User: The target is a MerR family transcriptional regulator from Streptomyces.

Target sequence: MTTAILPGVSRFSIGALARAGGVSVDAIRFYEREGLLPAVERTAGDHRRYPPEALDRLDFIRVGQRLGLRLEEIKELADACEQVPDCPVTHAVEVLRGRITAVERQVEELTGLRDRLVRVVERMESHRDGDDFTTGGLVPLPGTEDAR

Starting minibinder: SRRRRAFIARLERIRDTMRALLRALGPEGGTFLLRAFAKNLERAVEEFARSEEERREYRRIAQLFVEEQRAEVRRARREAAQ

Co-folded model of the target and the binder:
């Protein structure tokens, strides 16, 4: 198919696009402002009309979000696929490697959290049988004064 | 010719990139990738063709590539749905 005009000239209202893409109208307006969707001219009635490829773009945005990409990374990947000859593999790999690095840092943070929680539980279990912290355990000045 | 061979090599590089992205990202975005692929192939036709005769021939070749990739996307979607 190499005609200059793609078949299927039907266009979406913003509401129809939102329903078809499974997103809110506000999300579509946000994506348009961020350059994730093609900019469209308003009709004389101030109604936006979106071409069919806007839906394909929404599906691609969902893929990127599933991978944990930030919207700017999704935009960069989509633009690389559409706008450069040969859709450069190097650029796509760079975007994805940056995401992998970020995920590796999240794994480190969560591992640290897990290790801290394990230590807390271990301390609680070692004291459960009445073997208190020794001299450094409780701050309990056993005030022989009136209890409050 | 040498120019025709270079054109086909360009199309093959674009196809290989699209296949790699389709495998890595899964088939959900496949229609977007296919549209991007077709746009890049049309751009290559305009870059390489120097006559109306060449433009028609190169478009015919590009259409074969698009048809092959459309089938690939459909196959990937069927496999994901199983």
């Amino acid at each position: 198919m190499t005609t200059a005009i793609l078949p299927g000239v039907s266009r979406f209202s913003i509401g129809a696009l939102a329903r078809a893409g499974g997103v809110s109208v506000d999300a579509i307006r946000f994506y348009e402002r961020e350059g994730l969707l093609p900019a469209v001219e308003r009709t004389a009635g101030d109604h936006r009309r979106y071409p069919p490829e806007a839906l394909d773009r929404l599906d691609f945005i969902r893929v990127g979000q599933r991978l944990g990409l930030r919207l700017e990374e999704i935009k960069e990947l989509a633009d690389a696929c559409e706008q450069v000859p040969d859709c450069p593999v190097t650029h796509a790999v760079e975007v994805l490697r940056g995401r992998i690095t970020a995920v590796e840092r999240q794994v480190e943070e969560l591992t640290g959290l897990r290790d801290r929680l394990v230590r807390v539980v271990e301390r609680m279990e070692s004291h459960r049988d009445g073997d208190d912290f020794t001299t450094g355990g409780l701050v309990p000045l056993p005030g022989t004064e009136d209890a409050r | 010719s040498r120019r025709r061979r270079a054109f086909i090599a360009r199309l093959e590089r674009i196809r290989d990139t699209m296949r790699a992205l389709l495998r890595a990202l899964g088939p959900e975005g496949g229609t977007f990738l296919l549209r991007a692929f077709a746009k890049n192939l049309e751009r290559a036709v305009e870059e390489f063709a120097r006559s109306e005769e060449e433009r028609r021939e190169y478009r015919r070749i590009a259409q074969l590539f698009v048809e092959e990739q459309r089938a690939e996307v459909r196959r990937a979607r069927r496999e994901a749905a199983q």

None of these binders has been made or assayed, so all structures and binding effects are predictions.

With the starting design as the template, is the R10A, F32R, E42N variant a stronger binder?

Expert: No, it is predicted to be weaker. In the template, R10 forms a salt bridge with target D86, F32 lies against target F60 and its neighbours, and E42 makes no steady contact. The variant has no reliable pose, so its contacts are unknown.

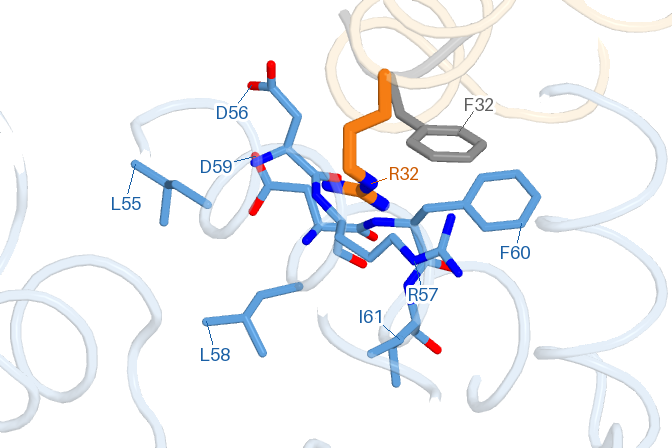
F32R, overlaid on the template's pose near target D56, R57 and F60, with the old side chain gray, the new one orange and target residues blue. Each close-up shows one of several predicted models, with close polar atoms joined by dashes; the discussion ignores those that don't recur across predictions.

User: Would I regret ordering L33I with Q63K?

Expert: Probably; predicted binding gets worse. Binder L33 grazes target F60 and C81, while Q63 hydrogen-bonds to target T2. The variant cannot be placed confidently, and either substitution could be responsible.

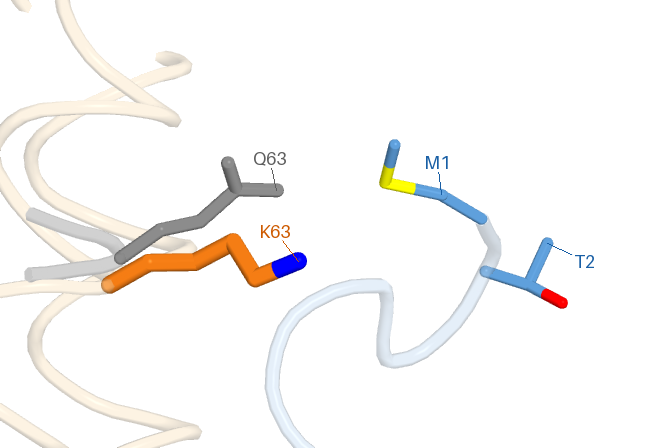
Q63K beside target M1 and T2.

User: Sort F32V, R35K, Q63M: stronger, weaker or no change?

Expert: Weaker, by prediction, with no dependable pose. Valine lacks the broad ring of binder F32, lysine may not reproduce R35's salt bridge to target D56, and methionine gives up Q63's hydrogen-bonding amide.

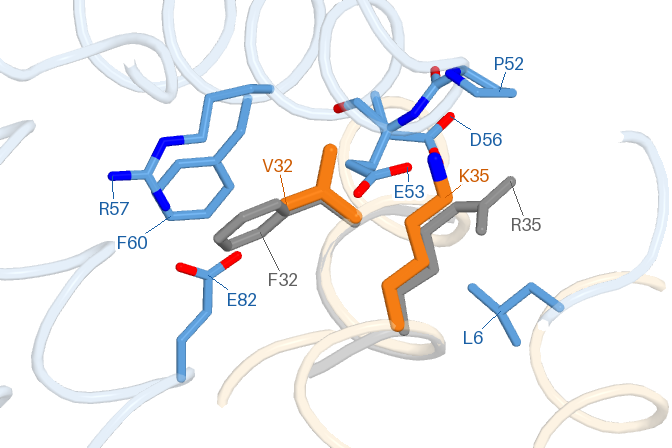
F32V and R35K, overlaid on the template's pose near target E53, D56 and F60.

User: Do R10M, I14M and R35Q make the association less stable?

Expert: Yes, the modelled association is less stable. Binder R10 and I14 sit against target D86, and R35 pairs with target D56. The new pose is uncertain, but removing positive charges that face acidic residues plausibly hurts.

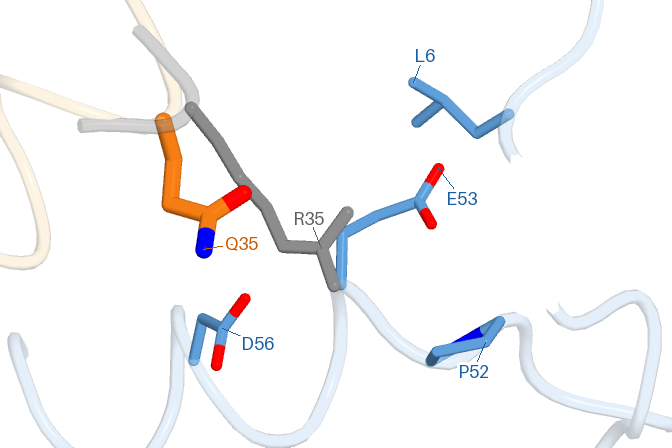
R35Q, overlaid on the template's pose near target E53 and D56.

User: Does F32L, R35A, R59F bind more tightly or more loosely than the template?

Expert: More loosely, the predictions say, and without a clear pose. Binder R59 has no regular partner, so the likelier costs are losing the ring against target F60 and the charge beside target D56.

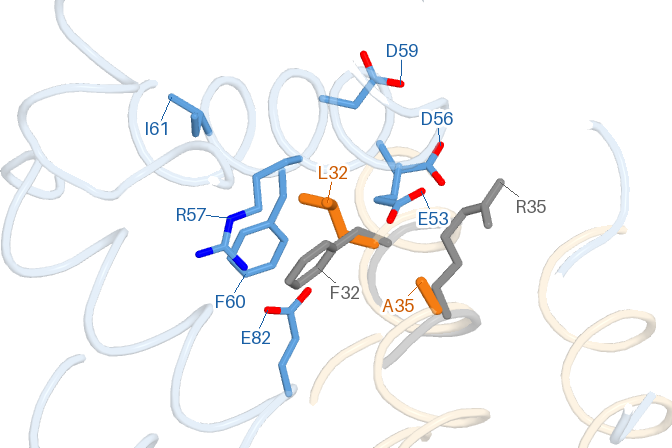
F32L and R35A, overlaid on the template's pose near target D56 and F60.

User: Is T31G worse at binding than the template?

Expert: No, it is predicted to be far better, and becomes the template. Binder T31 presses against target D56, whereas glycine only brushes it, and neighbouring F32 gains contact with target C81. Removing the side chain may let the second helix settle more snugly, outweighing glycine's usual cost in a helix.

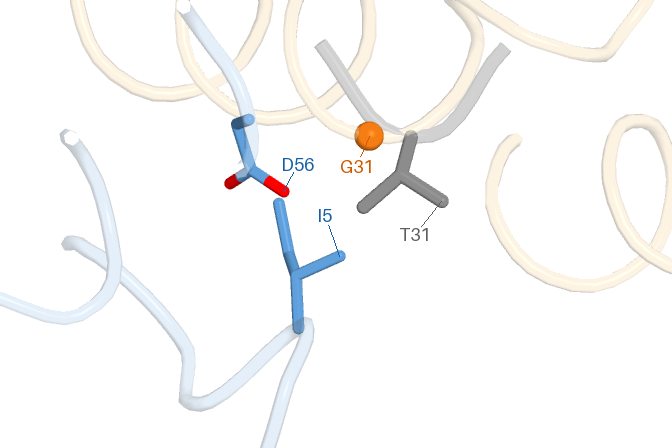
T31G beside target I5 and D56.

User: Is the R43Q variant a stronger binder?

Expert: No, it is expected to bind about as well, so the template stays. Binder R43 hydrogen-bonds to the backbone of target E82, while glutamine merely skims target E82, Q83 and P85. That bond appears dispensable.

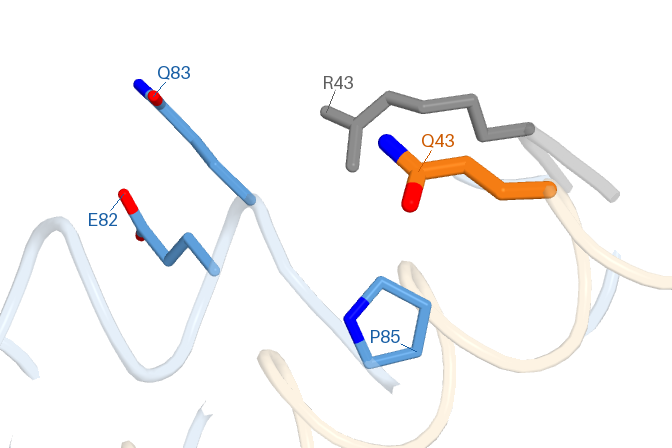
R43Q beside target E82, Q83 and P85.

User: Is R13M, E28D, F32L something I'd regret ordering?

Expert: Probably; computed binding gets much worse, with no trustworthy pose. Binder R13 only grazes target D86, but E28 forms salt bridges with target R62 and R66, which the shorter aspartate may struggle to reach. Leucine also replaces the well-packed F32 ring.

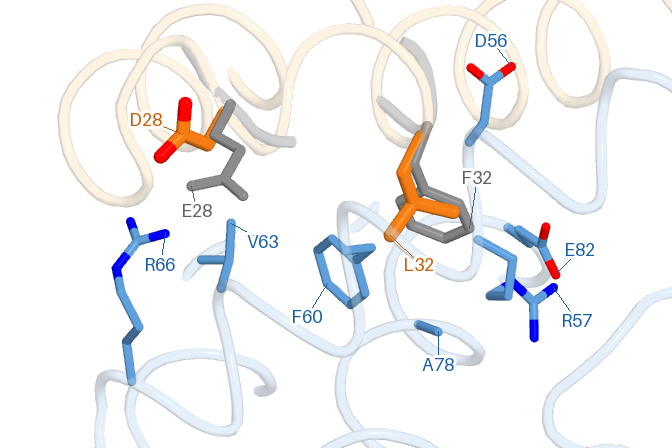
F32L and E28D, overlaid on the template's pose near target F60, V63 and R66.

User: Which bin takes R43S, Q63F, V66P: stronger, weaker or no change?

Expert: Much weaker, as predicted. Binder R43's backbone bond seems expendable, Q63 just brushes target M1, and V66 has no steady contact. No pose is reliable, but proline may disrupt the binder's third helix.

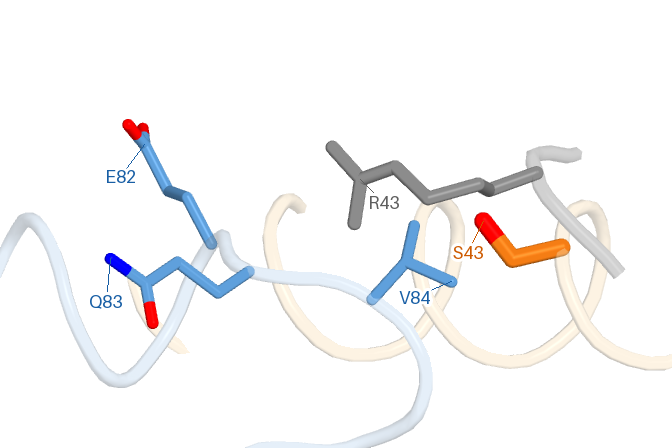
R43S beside target E82, Q83 and V84.

User: Do F32I and L33A destabilize the association?

Expert: Yes, its predicted stability falls sharply, and the pose is unresolved. Binder F32 nestles among target D56, R57, F60, A78, C81 and E82, while L33 lightly touches target C81. Smaller side chains may leave this patch underfilled.

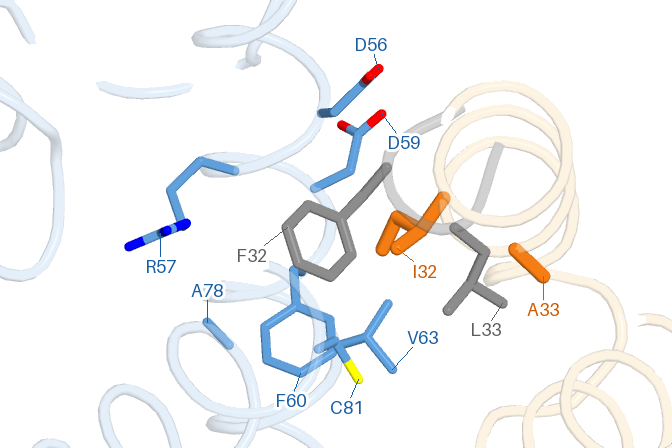
F32I and L33A near target F60, A78 and C81.

User: Does I14W, L33Y, R70Y hold the target more tightly or more loosely?

Expert: Far more loosely, by prediction. Binder I14 rests on target P85, while L33 and R70 graze target C81 and I5 respectively. Bulky rings could crowd the interface or the binder's core, though no dependable pose shows this.

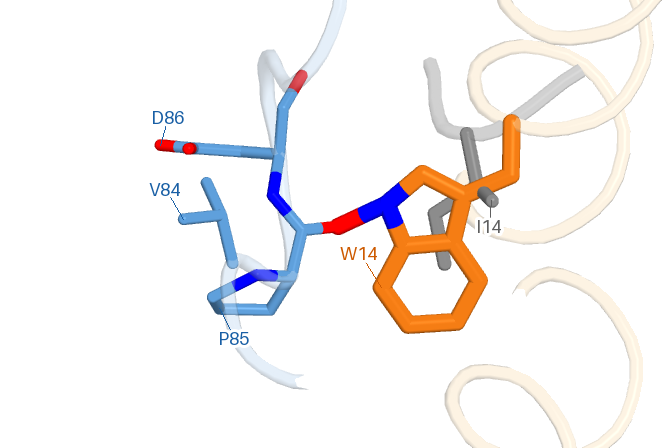
I14W beside target V84, P85 and D86.

User: Is R13K, G31E, R43K worse at binding than the template?

Expert: Yes, it is computed to be far worse, with uncertain placement. The lysines preserve charge near target D86 and E82, but glutamate adds bulk and negative charge where glycine skims target D56. Crowding or repulsion there is plausible, although G31E is not isolated.

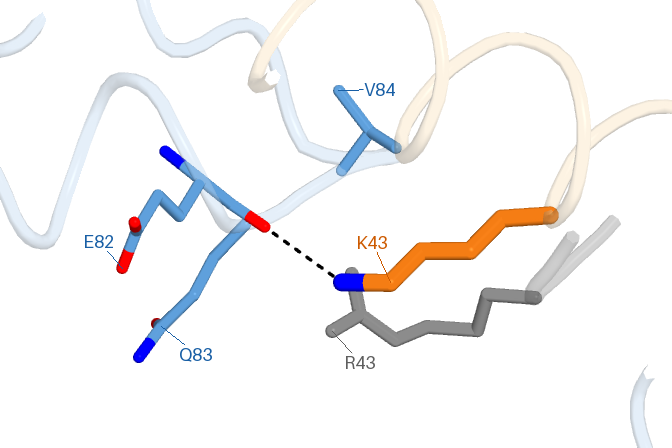
R43K beside target E82, Q83 and V84.

User: Is F32V alone a stronger binder?

Expert: No, it is predicted to be much weaker, and has no convincing pose. This isolates binder F32: a short, branched valine probably cannot span the surface from target F60 to C81 as the ring does.

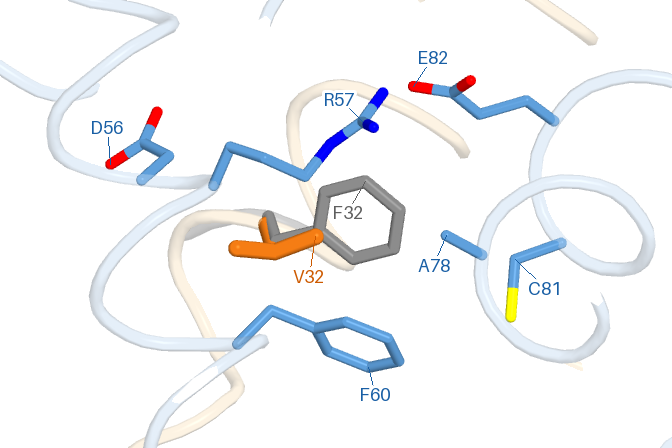
F32V, overlaid on the template's pose near target F60, A78 and C81.

User: Would I regret ordering L33Q, L34R, A38L?

Expert: Probably; expected binding drops steeply. Binder L34 lies against target I5, L33 brushes target C81, and A38 grazes target M1 and T2. The new contacts are unknown, but replacing leucines with polar residues may spoil hydrophobic packing.

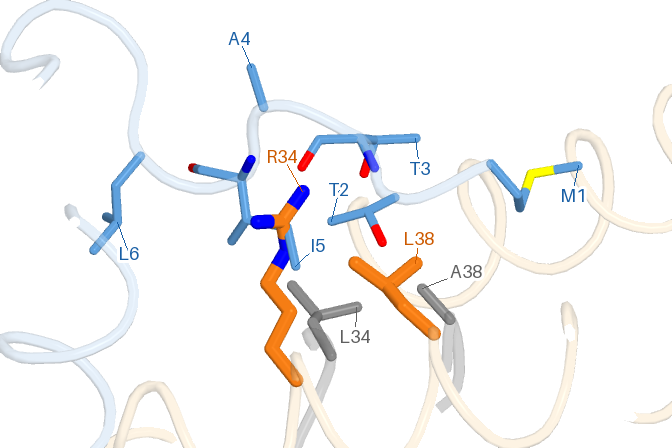
A38L and L34R, overlaid on the template's pose near target M1, T2 and I5.

User: Sort R10F with N40K: stronger, weaker or no change?

Expert: No change is predicted, so neither is kept. Binder position 10 trades a glancing contact with target D86 for one with P85. K40 keeps N40's hydrogen bond to the target backbone at C81 and also reaches V84. Binder L21 replaces T17 against target V89, and L33 settles onto target C81, without evident net benefit.

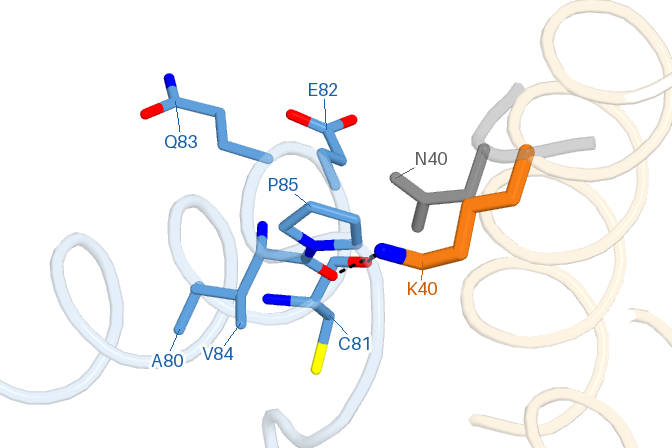
N40K beside target C81 and V84.

User: Do M18F and G29T make the association less stable?

Expert: No, the modelled association becomes more stable, and this variant is the new template. Binder G29 hardly reaches target V63, whereas threonine sits against target F60 and V63, plausibly filling a hydrophobic gap. Binder L21 also gains target V89. Position 18 has no steady contact before or after, but could contribute indirectly.

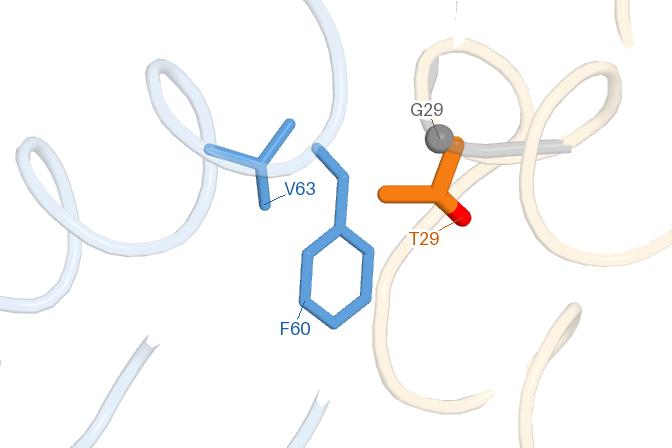
G29T beside target F60 and V63.

User: Does T17S, N40Q, V73I bind more tightly or more loosely?

Expert: More tightly, by prediction, so it becomes the template. Binder S17 gives up T17's contact with target V89, keeps P88 and hydrogen-bonds to the D86 backbone. Q40 bonds to the target backbone at V84 as well as C81, and binder L21 gains target P88. Position 73 still has no steady contact. The new bonds may help, but no substitution is isolated.

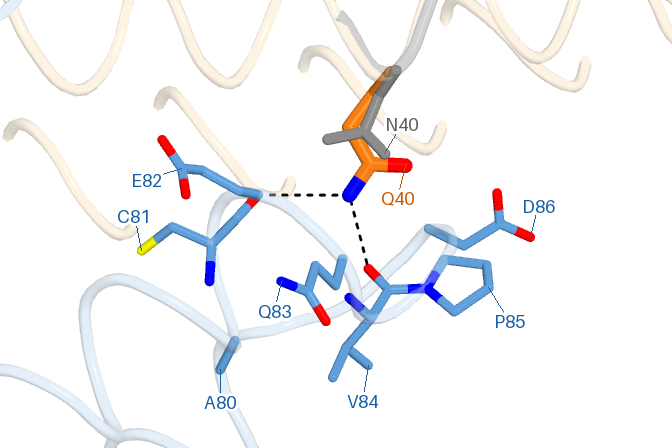
N40Q beside target C81 and V84.

User: Is F32R, A38L, K39N worse at binding than the template?

Expert: Yes, far worse in the predictions, with no reliable pose. Arginine puts a charge at the ring's site near target R57 and F60, leucine may crowd target L6 where A38 fits, and asparagine cannot keep K39's salt bridge to target E82.

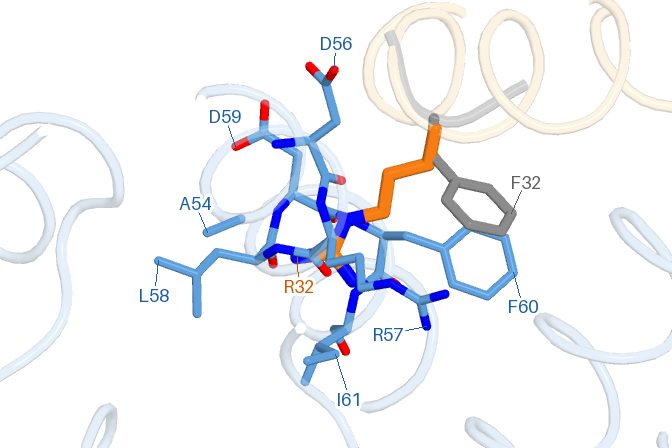
F32R, overlaid on the template's pose near target D56, R57 and F60.

User: Is the Q40H, R43A variant a stronger binder?

Expert: No, it is expected to bind about as well, and the template stays. H40 keeps the backbone bonds to target C81 and V84 and adds packing along Q83 to P85. Binder position 43 loses its bond to target E82, and R13 its salt bridge to target D86, so gains and losses may cancel.

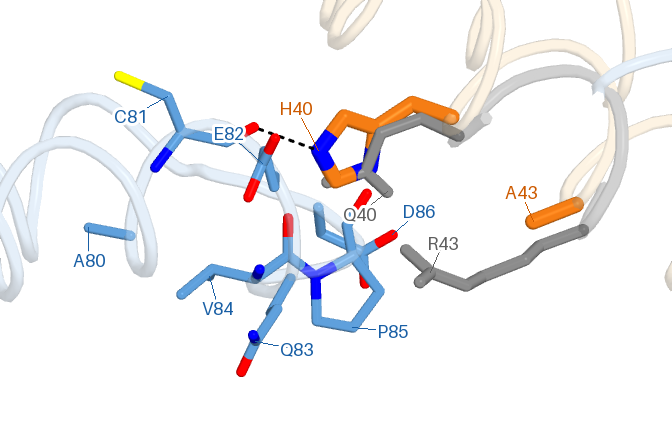
Q40H and R43A beside target C81 through P85.

User: Which design is best overall?

Expert: The one carrying T17S, M18F, G29T, T31G, N40Q and V73I, which is predicted to bind far better than the start.

Its sequence: SRRRRAFIARLERIRDSFRALLRALGPETGGFLLRAFAKQLERAVEEFARSEEERREYRRIAQLFVEEQRAEIRRARREAAQ

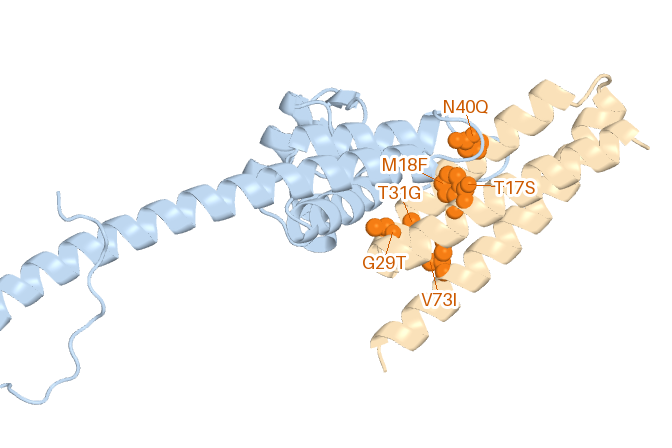
The final complex, with the target pale blue, the binder pale orange and side chains that differ from the start as orange spheres.

User: What does this target want from a binder?

Expert: The predictions favor an interface centred on the binder's second helix, with phenylalanine at 32 against target F60, A78 and C81, and glycine at 31 beside target D56. Single substitutions support both choices.

Grouped substitutions favor threonine at 29 against target F60 and V63, phenylalanine at 18, which meets target C81 and P88 in the final design, and hydrogen-bond donors at 17 and 40 for the target backbone from C81 to D86. Complementary charges surround this centre: binder R35 pairs with target D56, K39 with target E82, R10 and R13 with target D86, and E28 with target R66. Binder positions 10, 40 and 43 tolerate some variation.

The predictions argue against replacing binder F32 and, less certainly, against glutamate at 31, losing R35 or the leucines at 33 and 34, and proline within the third helix.